The starting design is a 67-residue minibinder with three helices, and its target is a bacterial protein, the cytotoxic translational repressor of a toxin-antitoxin stability system. The binder's second helix supplies most of the interface, lying against a target helix and neighboring strands, with support from the first and third.

Target sequence: MFPPPITVVETATFKNDADSLLGEEERLELITSLARNPEAGKVMPGTGGVRKLRFARAHEGKSGGYRVIYYFYNEDMPLFALMLYPKNAKCSLTQGERNALKQLARELIDSYNPR

Starting binder: MTRDELARALMRAYRNLGLPPDGPLNPFVLVMVALVAMRTGVSFEETKANVPYAARRLREELRRERQ

A model of the two together, with the target as the first chain:
């Protein structure tokens, strides 16, 4: 028996990136993969638990690929797909961006687990 | 960035995401706040603090558009 899939919430930024970069089947494959294995991405330092996953099409091998930025805490809240960008983009998160993600992570936990 | 400039950025984000400006700071609004903060370079806390102002202005705009 399979555990139930995690709910994946696509933010507007992620939707725009996905519309630009992925076909319908690739997008479904990515979302399904996140729902099935939400801890596959590695936690980015300084973000309070925001993860980066390397996603590649089988056809494109090592040279084709994307980075998915998402937040997953536990099965009691949705996984938030935050950003998507191609592997060769020089998209490094600034310190300010990491700080904003850290505060978001804290607020999402508080929203789902209030004291 | 001025209070009004930040509020306009939040109002655009509300519209683009289809989020109702009369609701609480639910997780969808909090994600919006983070994305605006990242785009504008304003801190998360300062951006979040502007939400009541931006939401009130957006509610007023939407009311006028329905007239």
């Amino acid at each position: 028996m399979f555990p139930p899939p995690i709910t994946v919430v696509e933010t507007a930024t992620f939707k725009n990136d996905a519309d630009s970069l992925l076909g319908e089947e690739e997008r479904l494959e990515l979302i399904t993969s996140l729902a099935r294995n939400p801890e596959a991405g590695k936690v980015m330092p300084g973000t309070g638990g925001v993860r980066k996953l390397r996603f590649a099409r089988a056809h494109e091998g090592k040279s084709g690929g994307y980075r998915v930025i998402y937040y997953f805490y536990n099965e009691d809240m949705p996984l938030f797909a935050l950003m998507l960008y191609p592997k060769n983009a020089k998209c490094s998160l600034t310190q300010g961006e990491r700080n904003a993600l850290k505060q978001l992570a804290r607020e999402l936990i508080d929203s789902y687990n209030p004291r | 960035m001025t209070r009004d400039e930040l509020a306009r950025a939040l109002m655009r984000a509300y519209r683009n995401l289809g989020l109702p400006p009369d609701g609480p700071l639910n997780p969808f609004v909090l994600v919006m706040v983070a994305l605006v903060a990242m785009r504008t370079g304003v801190s998360f806390e300062e951006t979040k603090a502007n939400v009541p102002y931006a939401a009130r202005r957006l509610r007023e705009e939407l009311r006028r558009e329905r007239q």

All structures and outcomes here are computed, and none has been measured in an experiment. Each step compares one substitution with the baseline, the best design so far.

## Step 1: L35E

Problem: Binder Leu35, in helix 2, grazes target Thr11 and Thr13. What is the predicted binding verdict on L35E?

Solution: Favorable: stronger predicted binding, and L35E joins the baseline. Glu35 hydrogen-bonds to target Thr13, whose hydroxyl probably suits a carboxylate better than a hydrocarbon.

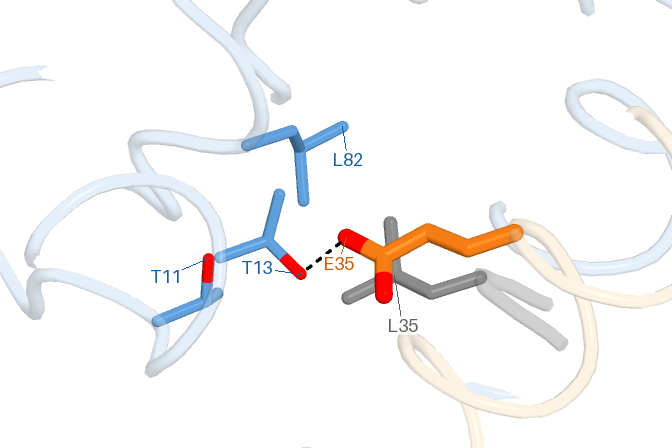
L35E near target Thr11, Thr13 and Leu82, with the old side chain gray, the new one orange and target residues blue. Each close-up shows one of several predicted models, with close polar atoms joined by dashes; only those that persist from model to model count as bonds in the text.

## Step 2: A37F

Problem: Binder Ala37, in helix 2, just reaches target Ala100. Can you tell whether A37F makes a weaker binder in the model?

Solution: Yes, far weaker by prediction, so Ala37 stays. The variant cannot be placed reliably on the target, perhaps because a phenyl ring needs too much room.

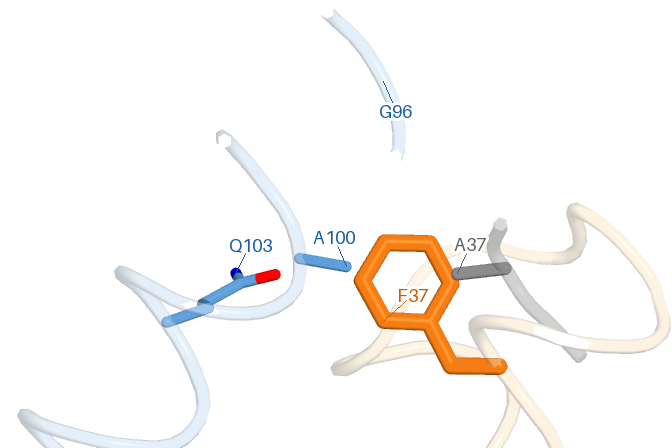
A37F with target Gly96, Ala100 and Gln103.

## Step 3: L17Y

Problem: Binder Leu17, in helix 1, rests on target Ala12. Up, down or flat: how does L17Y affect predicted binding?

Solution: Flat, and Leu17 stays. Tyr17 rests on the same alanine, whose small methyl group seems to offer a larger ring nothing extra.

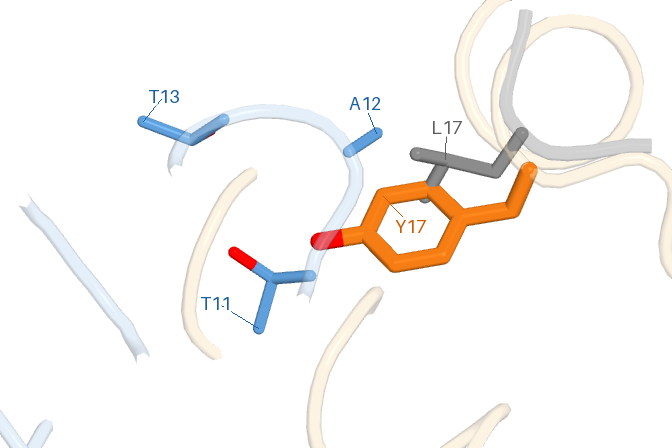
L17Y near target Thr11, Ala12 and Thr13, with the old binder laid onto the new pose.

## Step 4: A34I

Problem: Binder Ala34, in helix 2, sits against target Leu104. What is the computed verdict on A34I?

Solution: Unfavorable: much weaker predicted binding, so Ala34 remains. No dependable binding arrangement emerges. Alanine lets helices approach closely, and branched isoleucine may wedge them apart.

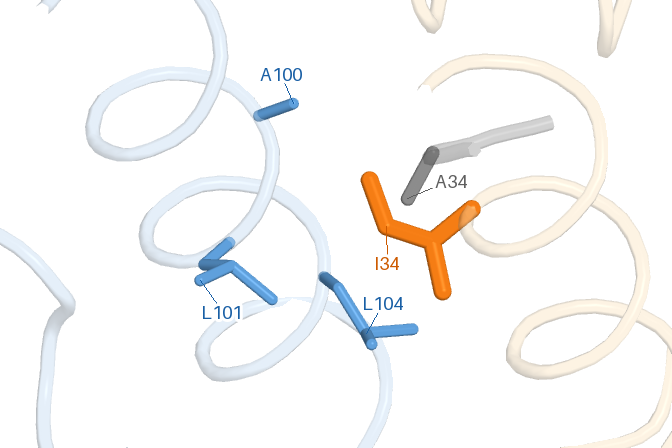
A34I with target Ala100, Leu101 and Leu104.

## Step 5: V31F

Problem: Binder Val31, in helix 2, nestles against target Thr11, Leu82 and Leu104. Would you expect V31F to make a weaker binder?

Solution: Yes, much weaker in the model, and Val31 stays. Phe31 keeps those neighbors and adds target Thr13, but the extra contact may reflect crowding in a space that valine already fills.

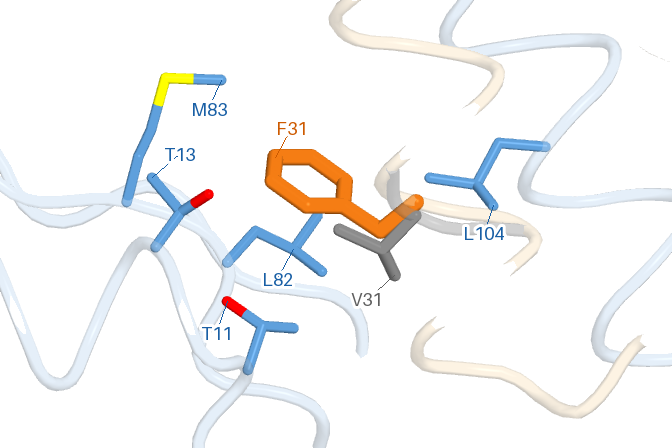
V31F with target Thr11, Thr13, Leu82, Met83 and Leu104.

## Step 6: L62E

Problem: Binder Leu62, in helix 3, has no lasting contact with the target. Does L62E send predicted binding up or down, or leave it flat?

Solution: Flat, so the baseline holds. Glu62 does not engage the target either, which probably explains why the added charge matters little.

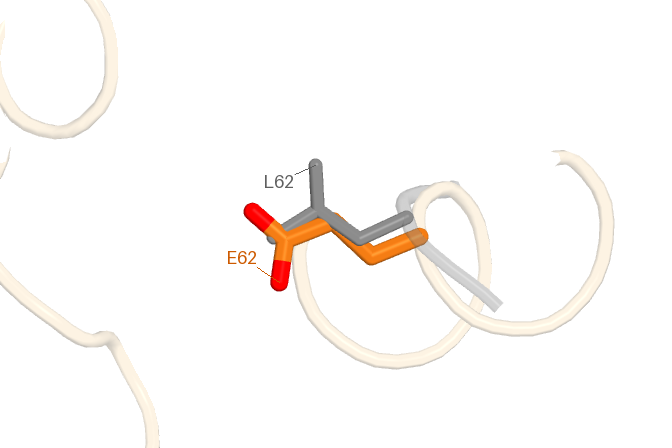
L62E, with no target residue close enough to draw.

## Step 7: P27K

Problem: Binder Pro27, in helix 2, lies against target Phe80, Leu108 and Tyr112. What is the predicted verdict on P27K?

Solution: Unfavorable: far weaker computed binding, so Pro27 stays. Lys27 retains only target Phe80. A flexible, charged chain is probably a poor replacement for a compact ring on this hydrophobic patch.

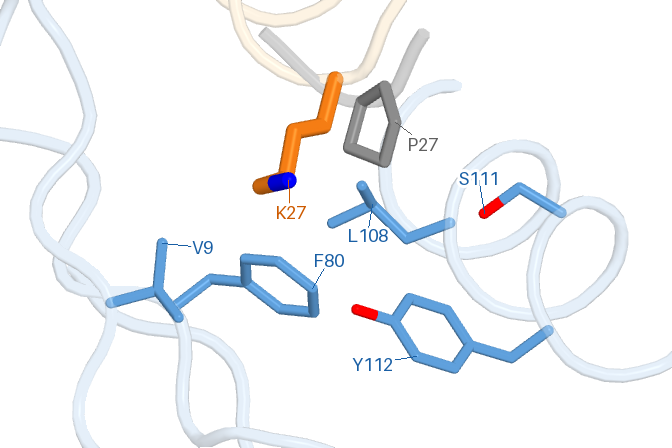
P27K with target Phe80, Leu108, Ser111 and Tyr112.

## Step 8: F44Y

Problem: Binder Phe44, in helix 3, covers target Gln103, Leu104 and Glu107. Can you tell whether F44Y makes a weaker binder in the model?

Solution: Not weaker, just about equivalent by prediction, and Phe44 stays. Tyr44 keeps those contacts, reaches target Ala100 and hydrogen-bonds to target Glu107. The cost of stripping water from the polar groups may cancel the gain.

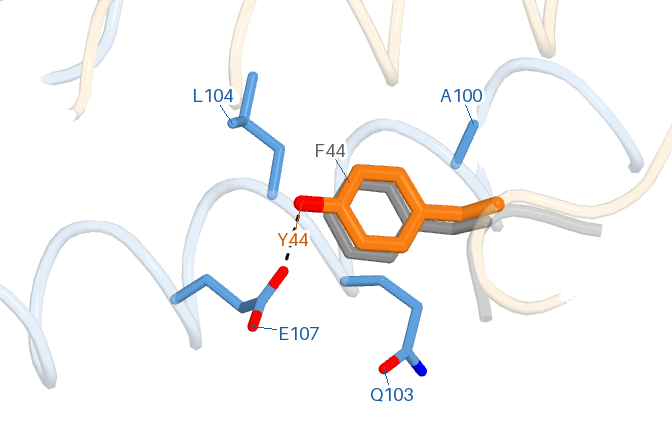
F44Y with target Ala100, Gln103, Leu104 and Glu107.

## Step 9: F44V

Problem: Binder Phe44 again starts against target Gln103, Leu104 and Glu107. Up, down or flat: how does F44V affect predicted binding?

Solution: Sharply down, so Phe44 remains. The model finds no trustworthy placement for this variant. Since tyrosine is tolerated, the position likely needs the reach and broad face of an aromatic ring.

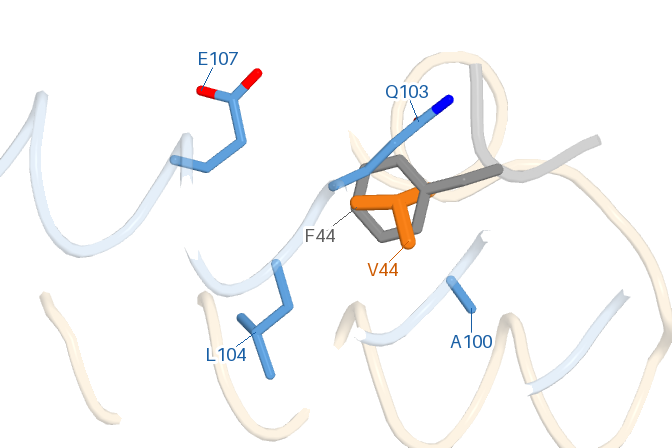
F44V with target Ala100, Gln103, Leu104 and Glu107.

## Step 10: L30M

Problem: Binder Leu30, in helix 2, leans on target Glu107. What is the computed verdict on L30M?

Solution: Indifferent: no real change in predicted binding, and Leu30 stays. Met30 meets the same glutamate, presumably covering its methylene groups about as well.

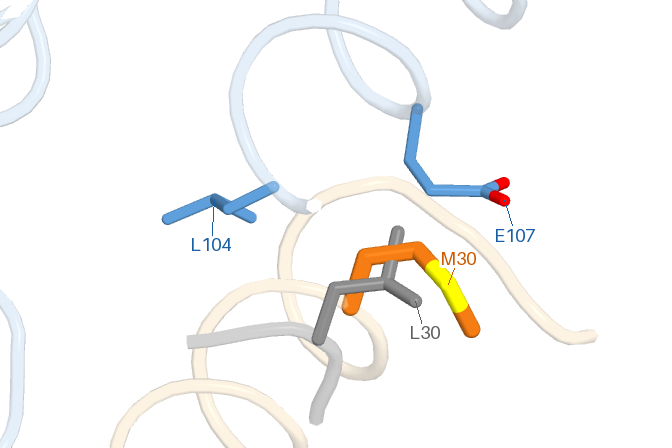
L30M with target Leu104 and Glu107.

## Step 11: M38Y

Problem: Binder Met38, in helix 2, contacts target Glu97 and Leu101. Would you expect M38Y to make a weaker binder?

Solution: Yes, far weaker by prediction, so Met38 stays. The modelled complex is too uncertain to assign contacts. A rigid tyrosine ring may not fit where methionine can bend.

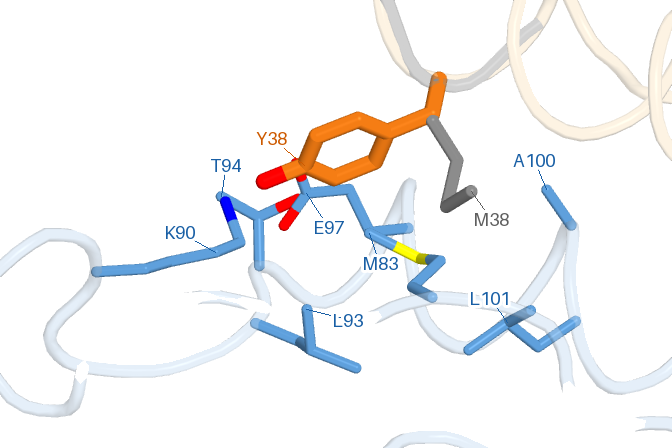
M38Y near target Met83, Leu93, Glu97 and Leu101, with the variant laid onto the earlier design's pose.

## Step 12: P27D

Problem: Binder Pro27 still meets target Phe80, Leu108 and Tyr112. Is predicted binding up, down or flat with P27D?

Solution: Far down, and Pro27 remains. Asp27, like lysine, holds only target Phe80. Opposite charges fare alike, which points to lost nonpolar packing, or the loss of proline's backbone constraint, as the cause.

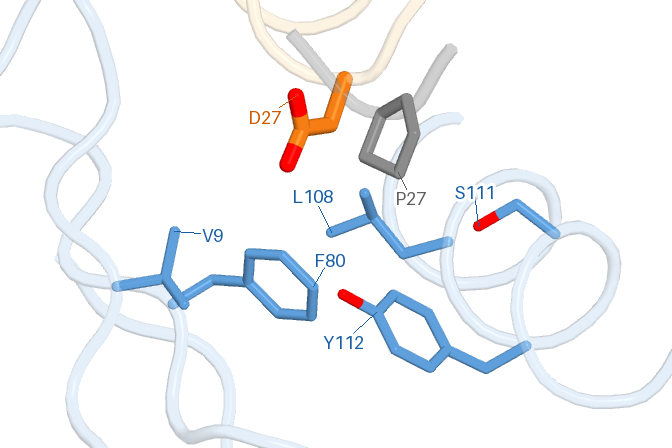
P27D with target Phe80, Leu108, Ser111 and Tyr112.

## Step 13: F28H

Problem: Binder Phe28, in helix 2, rests on target Val9. What is the predicted verdict on F28H?

Solution: Favorable: stronger computed binding, so F28H joins L35E in the baseline. His28 only brushes target Val9, and binder Leu17 loses contact with target Ala12. These contacts do not explain the gain, though a smaller, more polar ring may suit the location.

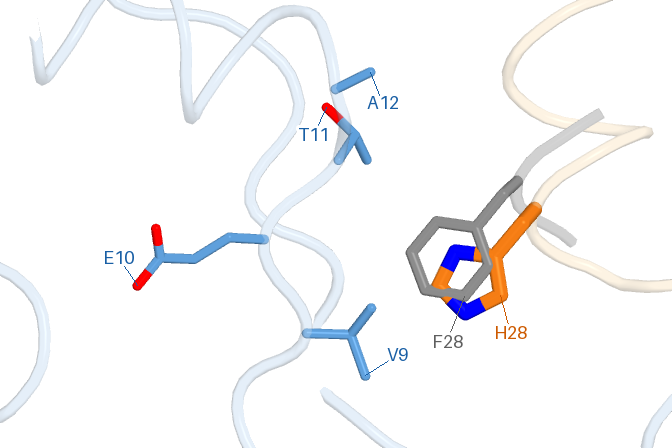
F28H with target Val9, Glu10, Thr11 and Ala12.

## Step 14: V31H

Problem: Binder Val31 now touches target Thr11 and Leu104. Can you tell whether V31H makes a weaker binder in the model?

Solution: Yes, much weaker by prediction, so Val31 stays. His31 adds target Thr13 and Leu82, hydrogen-bonding to the latter's backbone. Binder Leu17 regains target Ala12, while binder Pro27 trades target Tyr112 for Leu108. As with phenylalanine, the ring seems too bulky, whatever contacts it adds.

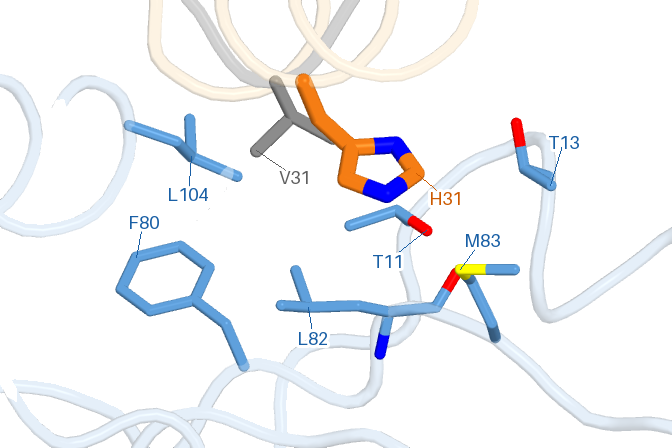
V31H with target Thr11, Thr13, Leu82 and Leu104.

## Step 15: L30Y

Problem: Binder Leu30 still lies against target Glu107. Up, down or flat: how does L30Y affect predicted binding?

Solution: Flat, and Leu30 remains. Tyr30 touches the same glutamate, as methionine does, suggesting a position open enough to accept different shapes.

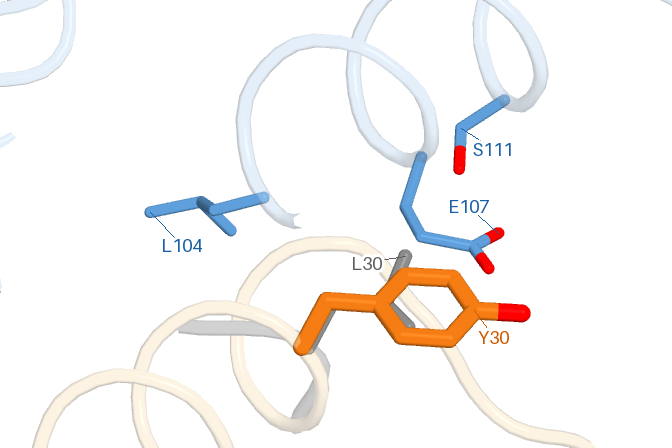
L30Y with target Leu104, Glu107 and Ser111.

## Step 16: L10I

Problem: Binder Leu10, in helix 1, makes no persistent target contact. What is the computed verdict on L10I?

Solution: Favorable: stronger predicted binding, and L10I enters the baseline. Ile10 also stays off the target, but binder Leu17 gains target Ala12 and Asn16, and binder Leu19 reaches that alanine too. Binder Pro27 loses target Tyr112, and binder Glu35 its hydrogen bond to target Thr13. The benefit is probably indirect, through a shift in how helix 1 sits.

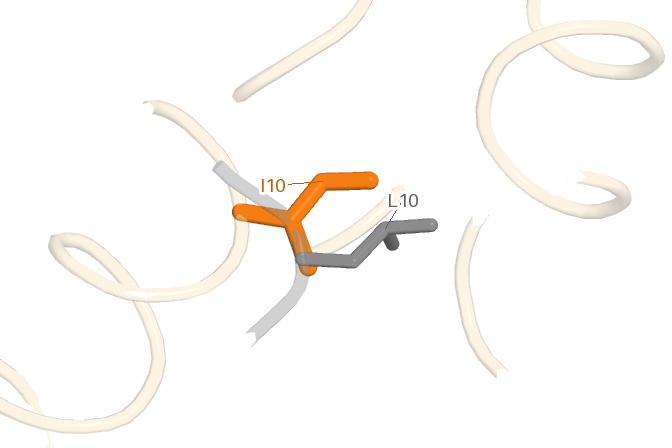
L10I, with no target residue close enough to draw.

## Step 17: M38I

Problem: Binder Met38 now reaches target Met83 as well as Glu97 and Leu101. Would you expect M38I to make a weaker binder?

Solution: Yes, weaker in the model, so Met38 stays. Ile38 keeps target Glu97 and Leu101 but misses Met83. Taken with tyrosine's result, this suggests a need for both length and flexibility.

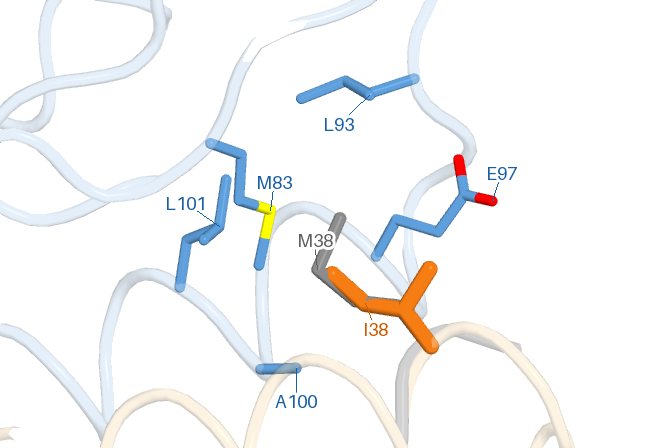
M38I with target Met83, Leu93, Glu97 and Leu101.

## Step 18: L19W

Problem: Binder Leu19, in a loop, touches target Ala12. Is predicted binding up, down or flat with L19W?

Solution: Down, and Leu19 stays. Trp19 has no settled target contact, and binder Leu17 leaves target Ala12 and Asn16. Binder Pro27 swaps target Leu108 for Tyr112, and binder Glu35 recovers its hydrogen bond to target Thr13. The large indole may pry the loop and helix 1 away.

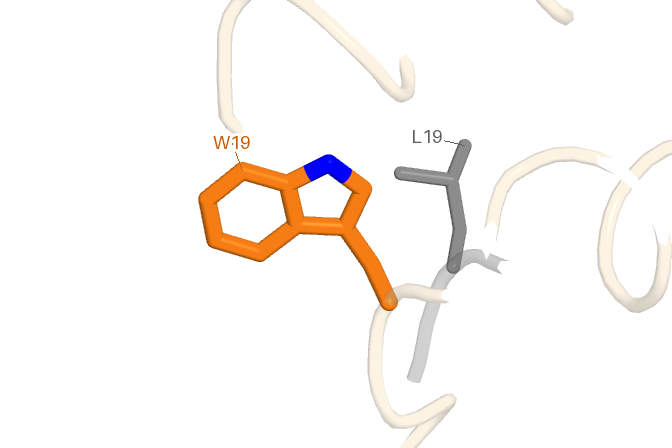
L19W, with the old binder laid onto the new pose and no target residue close enough to draw.

## Step 19: H28K

Problem: Binder His28 now sits against target Thr11 and Ala12, hydrogen-bonding to the alanine's backbone. What is the predicted verdict on H28K?

Solution: Unfavorable: weaker computed binding, so His28 stays. Lys28 finds no stable partner, and binder Leu17, Leu19 and Met38 lose target Asn16, Ala12 and Met83, respectively. Binder Pro27 regains target Tyr112 and binder Glu35 its bond to target Thr13, but binder Glu45 nears the like-charged target Glu107. Lysine probably cannot reproduce histidine's compact packing and hydrogen bond.

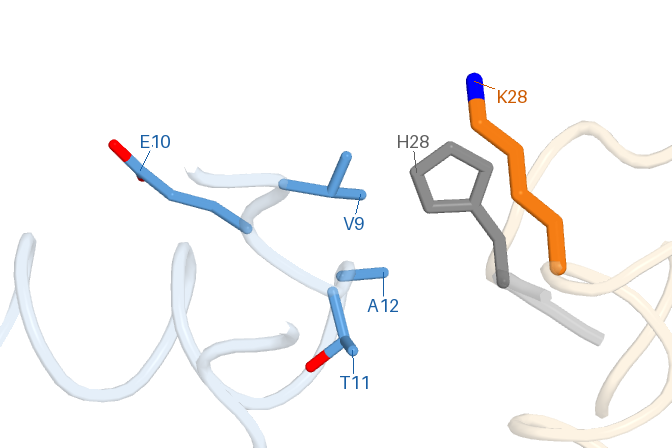
H28K with target Val9, Glu10, Thr11 and Ala12.

## The best design

The best design of the series carries L10I, F28H and L35E. It ranks far above the start, and its interface is predicted with confidence.

Final binder: MTRDELARAIMRAYRNLGLPPDGPLNPHVLVMVAEVAMRTGVSFEETKANVPYAARRLREELRRERQ

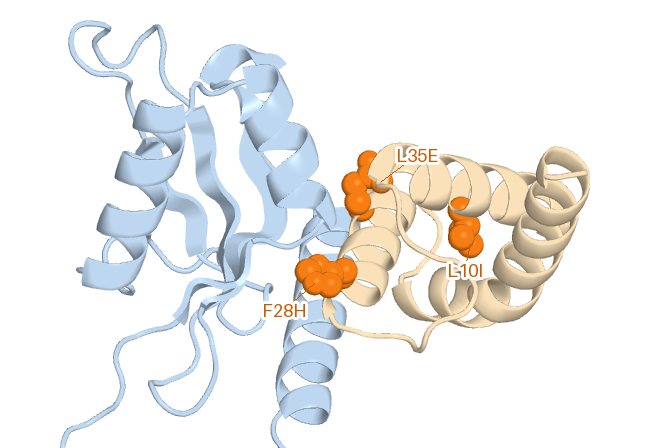
The whole final complex, with the target pale blue, the binder pale orange and the side chains that differ from the start as orange spheres.

## What this target wants

The predictions favor a closely fitted, nonpolar face on binder helix 2: Pro27 against target Phe80 and Leu108, compact Val31 and Ala34 against target Leu104, and long, flexible Met38 against target Met83 and Leu101. Binder position 37 fares better small, and position 44 calls for an aromatic ring over target Gln103, Leu104 and Glu107. Nearby, binder Lys48 forms a salt bridge with that glutamate, though no step tests its worth.

Along target Thr11 to Thr13, the predictions favor the binder's polar His28 and Glu35, with Leu17 and Leu19 covering target Ala12 and Ile10 apparently helping indirectly. Binder positions 17, 30 and 62 tolerate the substitutions tried.

On the binder, the predictions argue against bulky side chains at 19, 31, 34 and 37, charge at 27, lysine at 28, tyrosine or isoleucine at 38, and valine at 44. An added contact or hydrogen bond seems to help only when the side chain also fits.